Designing a minibinder against a cyclophilin-like protein from Methanobrevibacter

The target is a cyclophilin-like domain-containing protein from Methanobrevibacter: MKFKITINDNEYHADMVDCDLVNQIADMCPFEVTFKQHRNQEYFTKLPSQANDDGCPLTTTILKNKLYYYQQWNAFVIVYEDTNVSPYELTYVGEFDEDVSEYLQEAGRNIFVEMDAE

The starting design is a 66-residue minibinder: SRNRSGFTLEEKLEAAEDMIRFSRAHFEEVLRENGGRATAEVIRRFEEAYSTAVRARAETLAKMAQ

Structure prediction before any mutation:
């Protein structure tokens, strides 16, 4: 499954994990939301509806250009800097098909994002 | 990558304090959006994030005191 993720009018595409969590997020699409920068490594936003983890990969290592879900905040997370966030565990949900990390390093405190499942 | 084995002790402390602050702020926002209420599942999710961060902070402070 692919998502189209438009960041401040720049269109990107992501290859998503084939799992029930991603299907739940896809059912929320299309939506528009502002992501907030966190710790110079990621942008996050609360999803419009509550999703549940289910069988997707779980990790404390988060990697640039990859997408994650943090159940505790019902948050969708875009990572632009590799890091380990132990003990906090996130579900891997997908990856951009190109490098967006350099742009995101300079995009500021907030980014405007349009999410659409293709 | 700067994360071969994770954060330095100082970075772990900052991350734990951030997680405490952000988890609290997130939960307060959920309450505001829902008339001062939250479901049992939302409360459980908050408590897991918050207690994990508090424990991480305490463990990090103990190691820094060695």

The site centres on a short helical stretch of the target, Gln71 to Trp73. Around it lie strand residues, including His38, Lys46, Tyr69 and Tyr70, and loops carrying Arg39, Gln50 to Asn52, and Val85 to Tyr88. The binder's first helix runs past the target's Arg39, Trp73 and Lys46, while its second reaches from the Gln50 loop across Gln72 to Pro87 and Tyr88.

All structures and binding effects here are computed, so experiments might show something different. Each variant is built on the running best and compared with it.

1. R45N, in helix 2, has a positive predicted effect. The binder's Arg45 lies against the target's Gln50, Gln71 and Gln72, and hydrogen-bonds to Asn52, Tyr69 and the backbones of Ala51 and Gln71. The shorter Asn45 keeps only the packing against Gln71 and Gln72. Elsewhere, binder Glu41 gains a hydrogen bond to target Asn52, and binder Glu14 loses its salt bridge with target Arg39. These contacts do not readily explain the gain. R45N is carried forward.

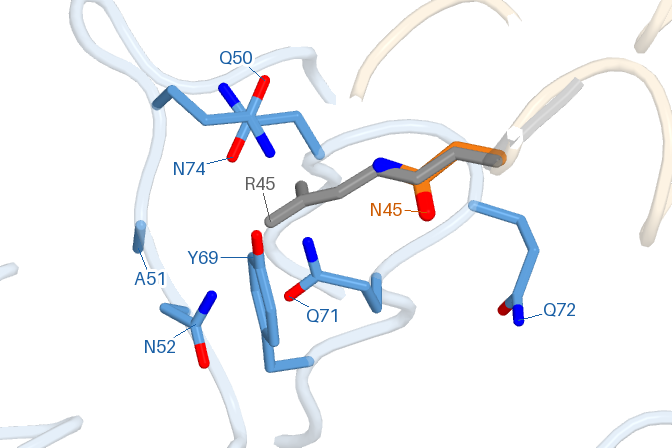
R45N beside target Gln50, Asn52, Tyr69, Gln71 and Gln72, with the old side chain in gray, the new one in orange and target residues in blue. Each close-up shows one of several predicted models, with close polar atoms joined by dashes; a bond that most other predictions lack is treated as absent in the text.

2. S23Y, in helix 1, is predicted to destabilize the complex severely. The binder's Ser23 hydrogen-bonds to target Trp73, and with tyrosine there the binder can no longer be placed reliably. Both side chains carry a hydroxyl, but tyrosine holds it at the far end of a large ring, which probably cannot fit where serine does. Ser23 stays.

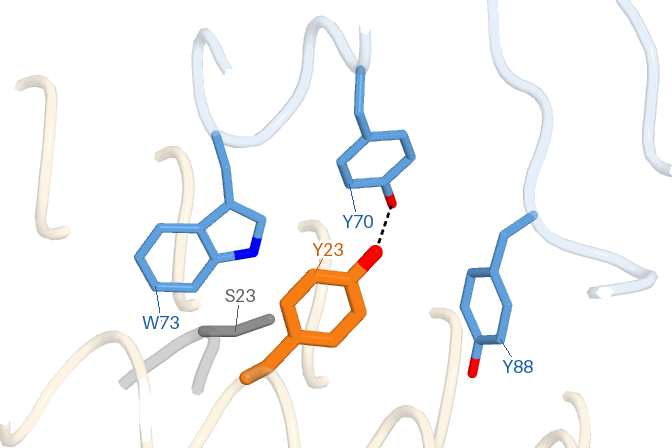
S23Y with target Tyr70, Trp73 and Tyr88.

3. With V30L, in helix 1, predicted affinity is lower. The binder's Val30 only grazes target Lys46, and Leu30 makes no lasting contact with the target. Binder Glu29 gains a salt bridge with Lys46, so the contacts offer no clear cause for the decline. An extra ion pair evidently does not guarantee a better design, and valine is kept.

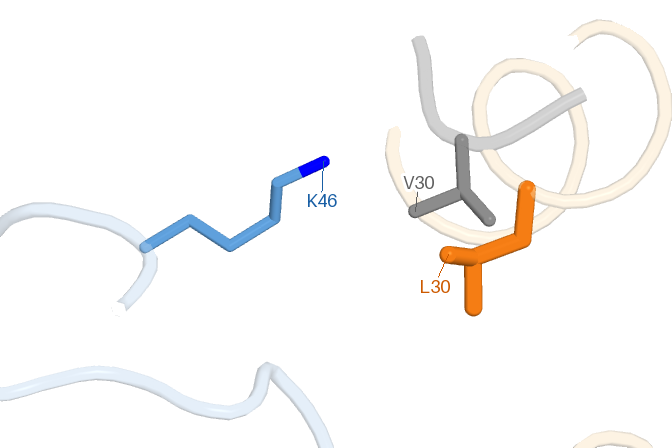
V30L near target Lys46.

4. E29D, in helix 1, leaves predicted affinity about the same. The binder's Glu29 brushes target Lys46, whereas aspartate, with the same charge and a shorter reach, has no consistent partner. That marginal contact seems to contribute little, and the running best keeps Glu29.

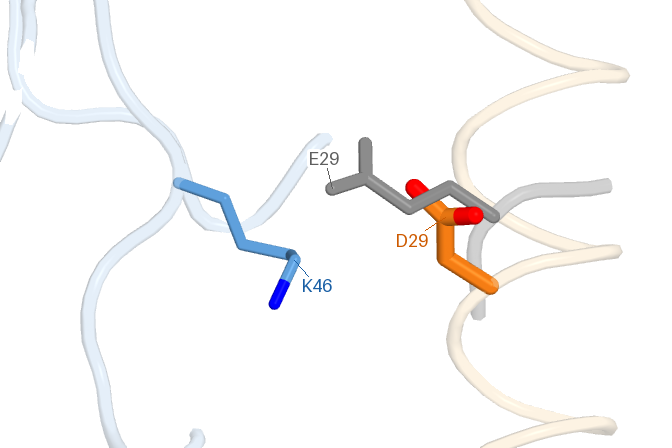
E29D near target Lys46.

5. S1G, at the binder's N-terminus, is essentially neutral in the prediction. Ser1 sits in a loop and makes glancing contact with target Glu81, which glycine does not maintain. Chain ends are often mobile, which may be why losing this side chain matters so little. The mutation is not retained.

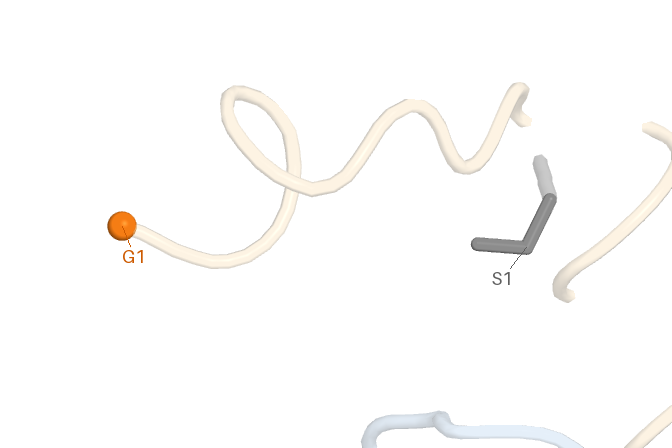
S1G with the old binder laid onto the new pose and no target residue close enough to draw.

6. F7N, F22K and H26R together have a strongly negative predicted effect. In the running best, the binder's loop residue Phe7 skims target Thr83 and Asn84. On helix 1, Phe22 rests against target His38, Phe44 and Trp73, while His26 meets Lys46 and Trp73 and hydrogen-bonds to the latter's backbone. The variant has no dependable binding geometry. Adding positive charges near the target's Arg39 and Lys46 could be the trouble, but the three effects cannot be separated. None is kept.

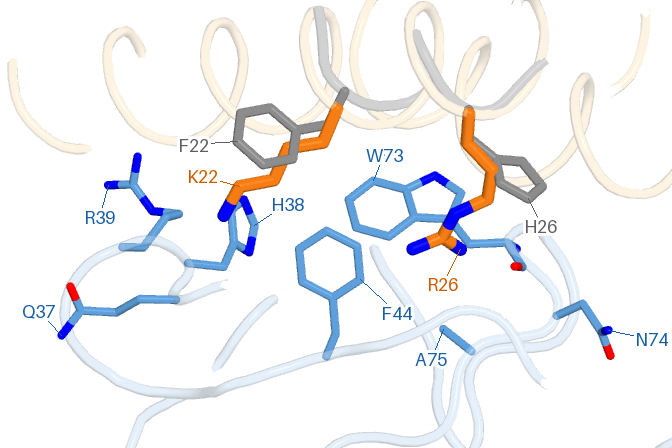
H26R and F22K laid onto the earlier design's pose, with target His38, Arg39, Phe44 and Trp73.

7. With E48Q, A49E and T52V, all in helix 2, the modelled interface deteriorates sharply. Beforehand, binder Glu48 hydrogen-bonds to target Gln72, Ala49 sits against that same residue, and Thr52 contacts target Pro87 and Tyr88. Afterwards the binder's position is too uncertain to assign contacts. A long, charged glutamate in alanine's place is a plausible cause, though the other mutations may contribute. The running best stands.

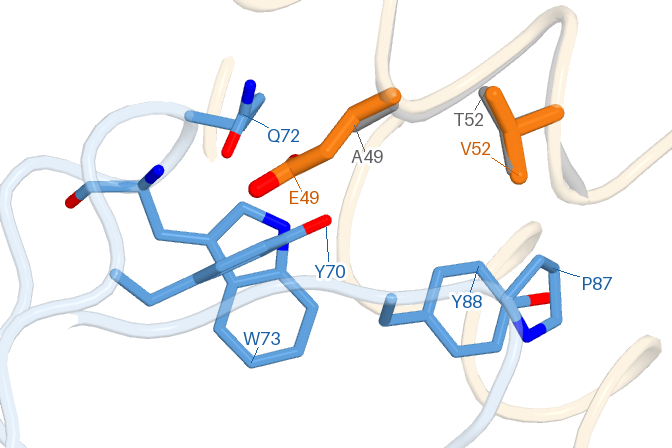
A49E and T52V superimposed on the earlier design's pose, with target Gln72, Trp73, Pro87 and Tyr88.

8. M19Y, T52W and A53I give much lower predicted affinity. Met19, on the binder's first helix, nestles among target Tyr70, Trp73 and Tyr88. On the second, Thr52 touches target Pro87 and Tyr88, and Ala53 also meets Tyr88. No trustworthy arrangement emerges for the variant. All three mutations add bulk around the same target tyrosine, so crowding is a reasonable inference, even though aromatic surfaces generally welcome hydrophobic partners. The set is dropped.

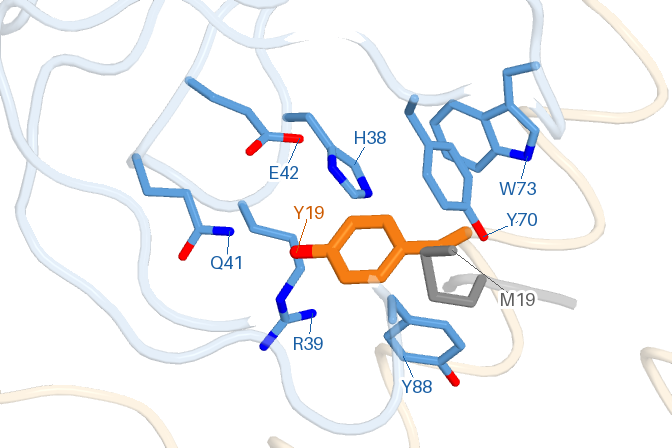
M19Y laid onto the earlier design's pose, with target His38, Arg39, Tyr70, Trp73 and Tyr88.

9. A15H, in helix 1, is predicted to stabilize the complex. The binder's Ala15 hardly reaches target Arg39, whereas His15 lies against Arg39, Val85 and Tyr88. The flat imidazole ring appears to fill unused space between two target loops, and its mix of aromatic and polar character suits a patch that is partly charged and partly hydrophobic. A15H joins R45N in the running best.

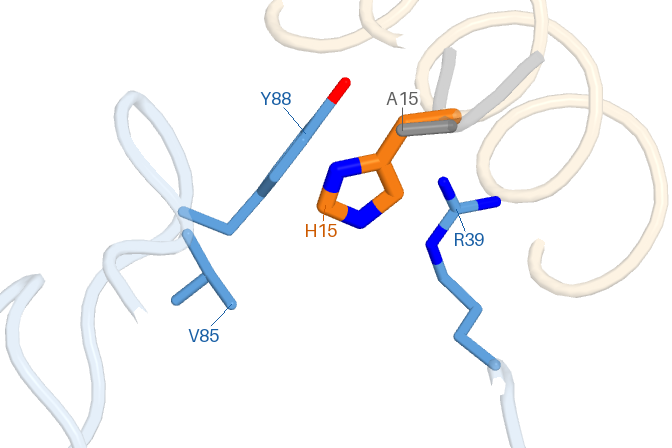
A15H with target Arg39, Val85 and Tyr88.

10. With F22D, V42E and N45R, the modelled interface improves. On helix 1, binder Phe22 leans on target His38 and Trp73; Asp22 keeps the Trp73 contact and hydrogen-bonds to His38. On helix 2, position 42 only skirts target Gln50 as either valine or glutamate. Binder Asn45 already contacts target Gln71 and Gln72 and bonds to the Gln71 backbone. Arg45 keeps all this, adding packing against Gln50 and hydrogen bonds to Tyr69 and the Ala51 backbone. Binder Arg44 also gains a hydrogen bond to target Gln71. The richer polar network may explain the result, but no single mutation can take the credit, especially as asparagine outranks arginine in variant 1. All three are carried forward, undoing R45N.

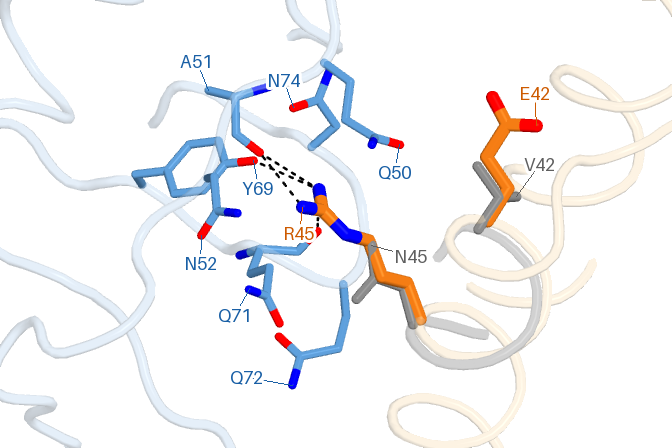
N45R and V42E with target Gln50, Ala51, Tyr69, Gln71 and Gln72.

11. For S1Q, H26R and E41S, the predicted effect is strongly negative. Position 1 of the binder has no regular target partner either way. On helix 1, Arg26 keeps histidine's contacts with target Lys46 and Trp73 and adds a hydrogen bond to the Trp73 backbone. On helix 2, Ser41 loses glutamate's faint contact with target Gln50. Other contacts along that helix vanish too: the hydrogen bonds from Arg44 to target Gln71 and from Arg45 to target Tyr69, and the packing of Glu48 against target Gln72. This suggests a loosened second helix, though which mutation is responsible is unclear. None is adopted.

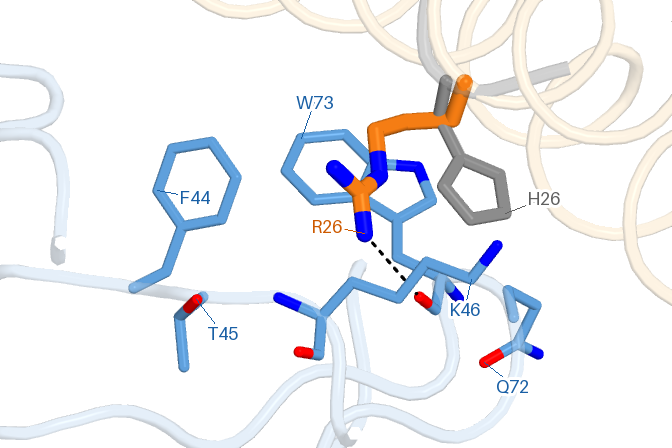
H26R with target Phe44, Lys46, Gln72 and Trp73.

12. D22Q, in helix 1, makes little difference to predicted affinity. The binder's Gln22 still touches target Trp73 but lacks aspartate's hydrogen bond to target His38. Binder Asp18 bonds to His38 instead, perhaps compensating, while binder Arg44 loses its bond to target Gln71. A negative charge at position 22 therefore looks dispensable, although Asp22 remains in the running best.

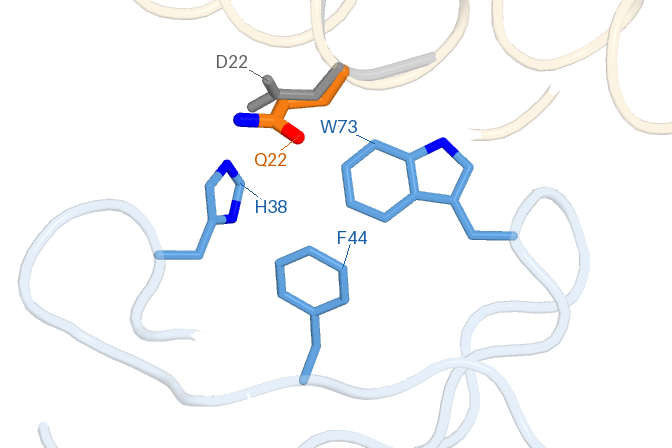
D22Q with target His38, Phe44 and Trp73.

13. A53L, in helix 2, lowers predicted affinity by a wide margin. The methyl group of binder Ala53 sits against target Tyr88, and the leucine variant finds no well-defined position on the target. The helix probably approaches the tyrosine too closely to accommodate a larger side chain, which would also fit the result for the set containing A53I. Alanine stays.

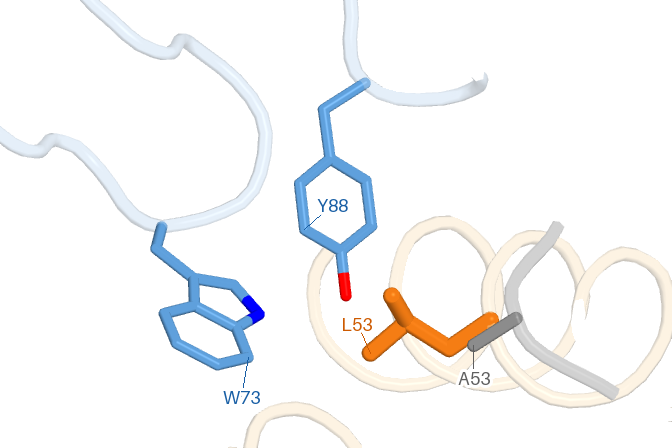
A53L with target Trp73 and Tyr88.

14. M19K, H26Y and F46L are predicted to destabilize the complex greatly. In the running best, binder Met19 contacts target Tyr70, Trp73 and Tyr88, His26 lies against target Lys46 and Trp73, and Phe46, on helix 2, just reaches target Gln72. The variant's placement is unreliable. Burying a charged lysine where methionine sits could be costly, but its effect is not isolated here. All three mutations are discarded.

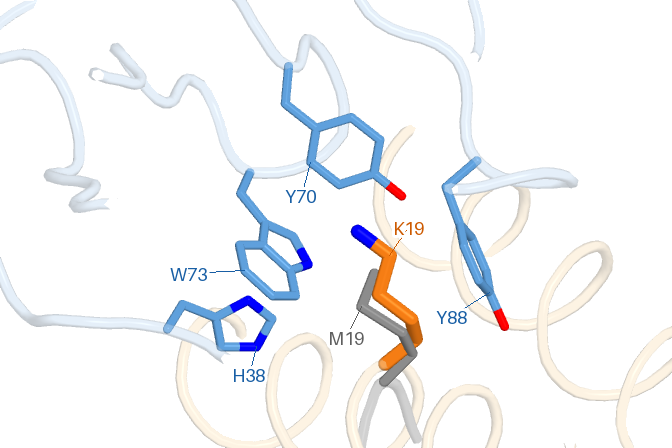
M19K overlaid on the earlier design's pose, with target His38, Tyr70, Trp73 and Tyr88.

15. With R45K, in helix 2, the modelled interface deteriorates badly. The binder's Arg45 hydrogen-bonds to target Tyr69 and the backbones of Ala51 and Gln71 while lying along Gln50, Gln71 and Gln72. Lys45 makes only light contact with this patch, and binder Arg44 loses its bond to Gln71. Positive charge alone is evidently insufficient. Arginine and asparagine both end in flat groups that can donate hydrogen bonds, which may matter more here. Arg45 is retained.

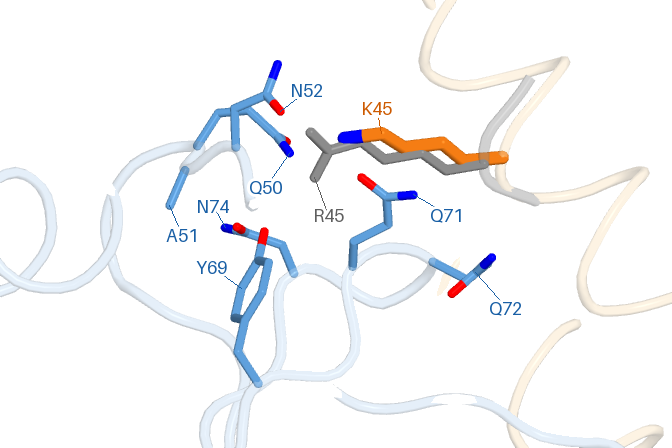
R45K with target Gln50, Ala51, Tyr69, Gln71 and Gln72.

16. A16L, R45M and F46I have a large negative predicted effect. The binder's Ala16, on helix 1, is at the fringe of target Tyr88, and Phe46, on helix 2, at the fringe of target Gln72, while Arg45 holds the network just described. The variant yields no convincing bound arrangement. Methionine cannot reproduce arginine's hydrogen bonds, but the other two mutations might also disturb how the binder's helices fit together. The running best is unchanged.

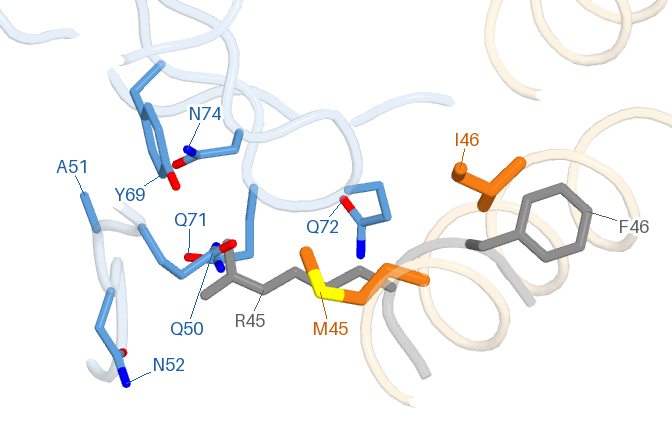
R45M and F46I with target Gln50, Tyr69, Gln71 and Gln72.

17. With H26E, R44Q and T52Y, predicted affinity is far lower. These replace the binder's helix 1 contact with target Lys46 and Trp73, and its helix 2 contacts with target Gln71 and with Pro87 and Tyr88. The new contacts cannot be read with any certainty. Glutamate might be expected to suit a neighbouring lysine, so the bulky Tyr52 is a tempting suspect, but no variant changes position 52 alone. The set is not kept.

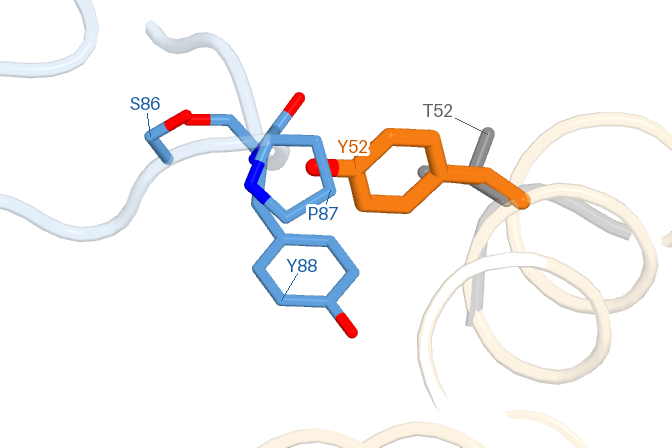
T52Y laid onto the earlier design's pose, with target Ser86, Pro87 and Tyr88.

18. A49T, in helix 2, is predicted to destabilize the complex heavily. The binder's Ala49 rests against target Gln72, and with threonine there is no clear binding mode. Threonine is only modestly larger, but it branches close to the backbone and is less comfortable in a helix. A tight space would account for both this result and that of the set containing A49E. Ala49 remains.

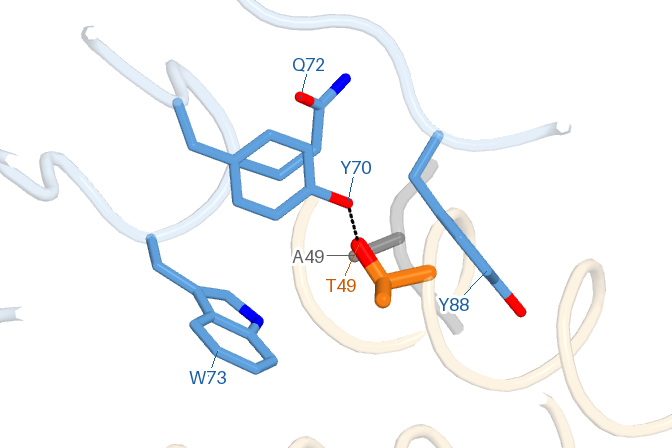
A49T with target Tyr70, Gln72, Trp73 and Tyr88.

The best design overall is variant 10: SRNRSGFTLEEKLEHAEDMIRDSRAHFEEVLRENGGRATAEEIRRFEEAYSTAVRARAETLAKMAQ

It differs from the start by A15H, F22D and V42E, with arginine back at position 45. Its predicted affinity is far higher than the starting design's, and its interface is modelled with confidence.

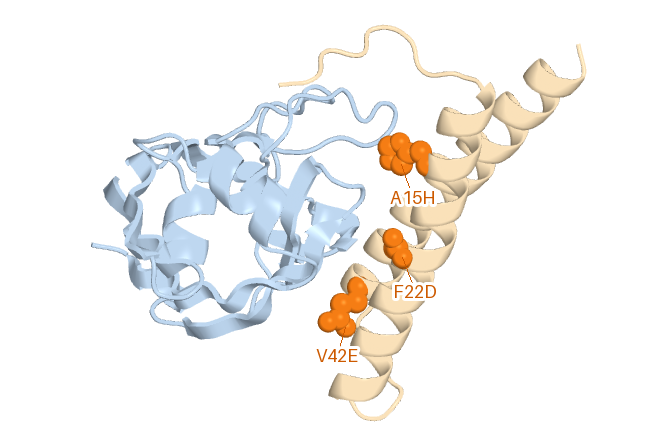
The whole final complex, with the target in pale blue, the binder in pale orange and side chains that differ from the start as orange spheres.

For this target, the predictions favor a close fit around its Gln72, Trp73 and Tyr88. The clearest preference is for small side chains at binder positions 23, 49 and 53: a serine that hydrogen-bonds to Trp73, and alanines against Gln72 and Tyr88. Binder Met19, His26 and Thr52 complete this central surface and look worth keeping, though they are only ever changed in combinations. There is room to grow at position 15, where histidine reaches target Arg39, Val85 and Tyr88.

Around that centre, the predictions favor polar side chains of suitable shape. Binder position 45 accepts arginine or asparagine against target Gln71 and Gln72, and position 22 does about equally well with aspartate or glutamine. Binder Asp18 and Glu33 form salt bridges with target Arg39 and Lys46, respectively, though neither is tested by mutation. The changes to avoid, on these predictions, are extra bulk at positions 23, 49 and 53, lysine at 45 and, to a lesser degree, leucine at 30.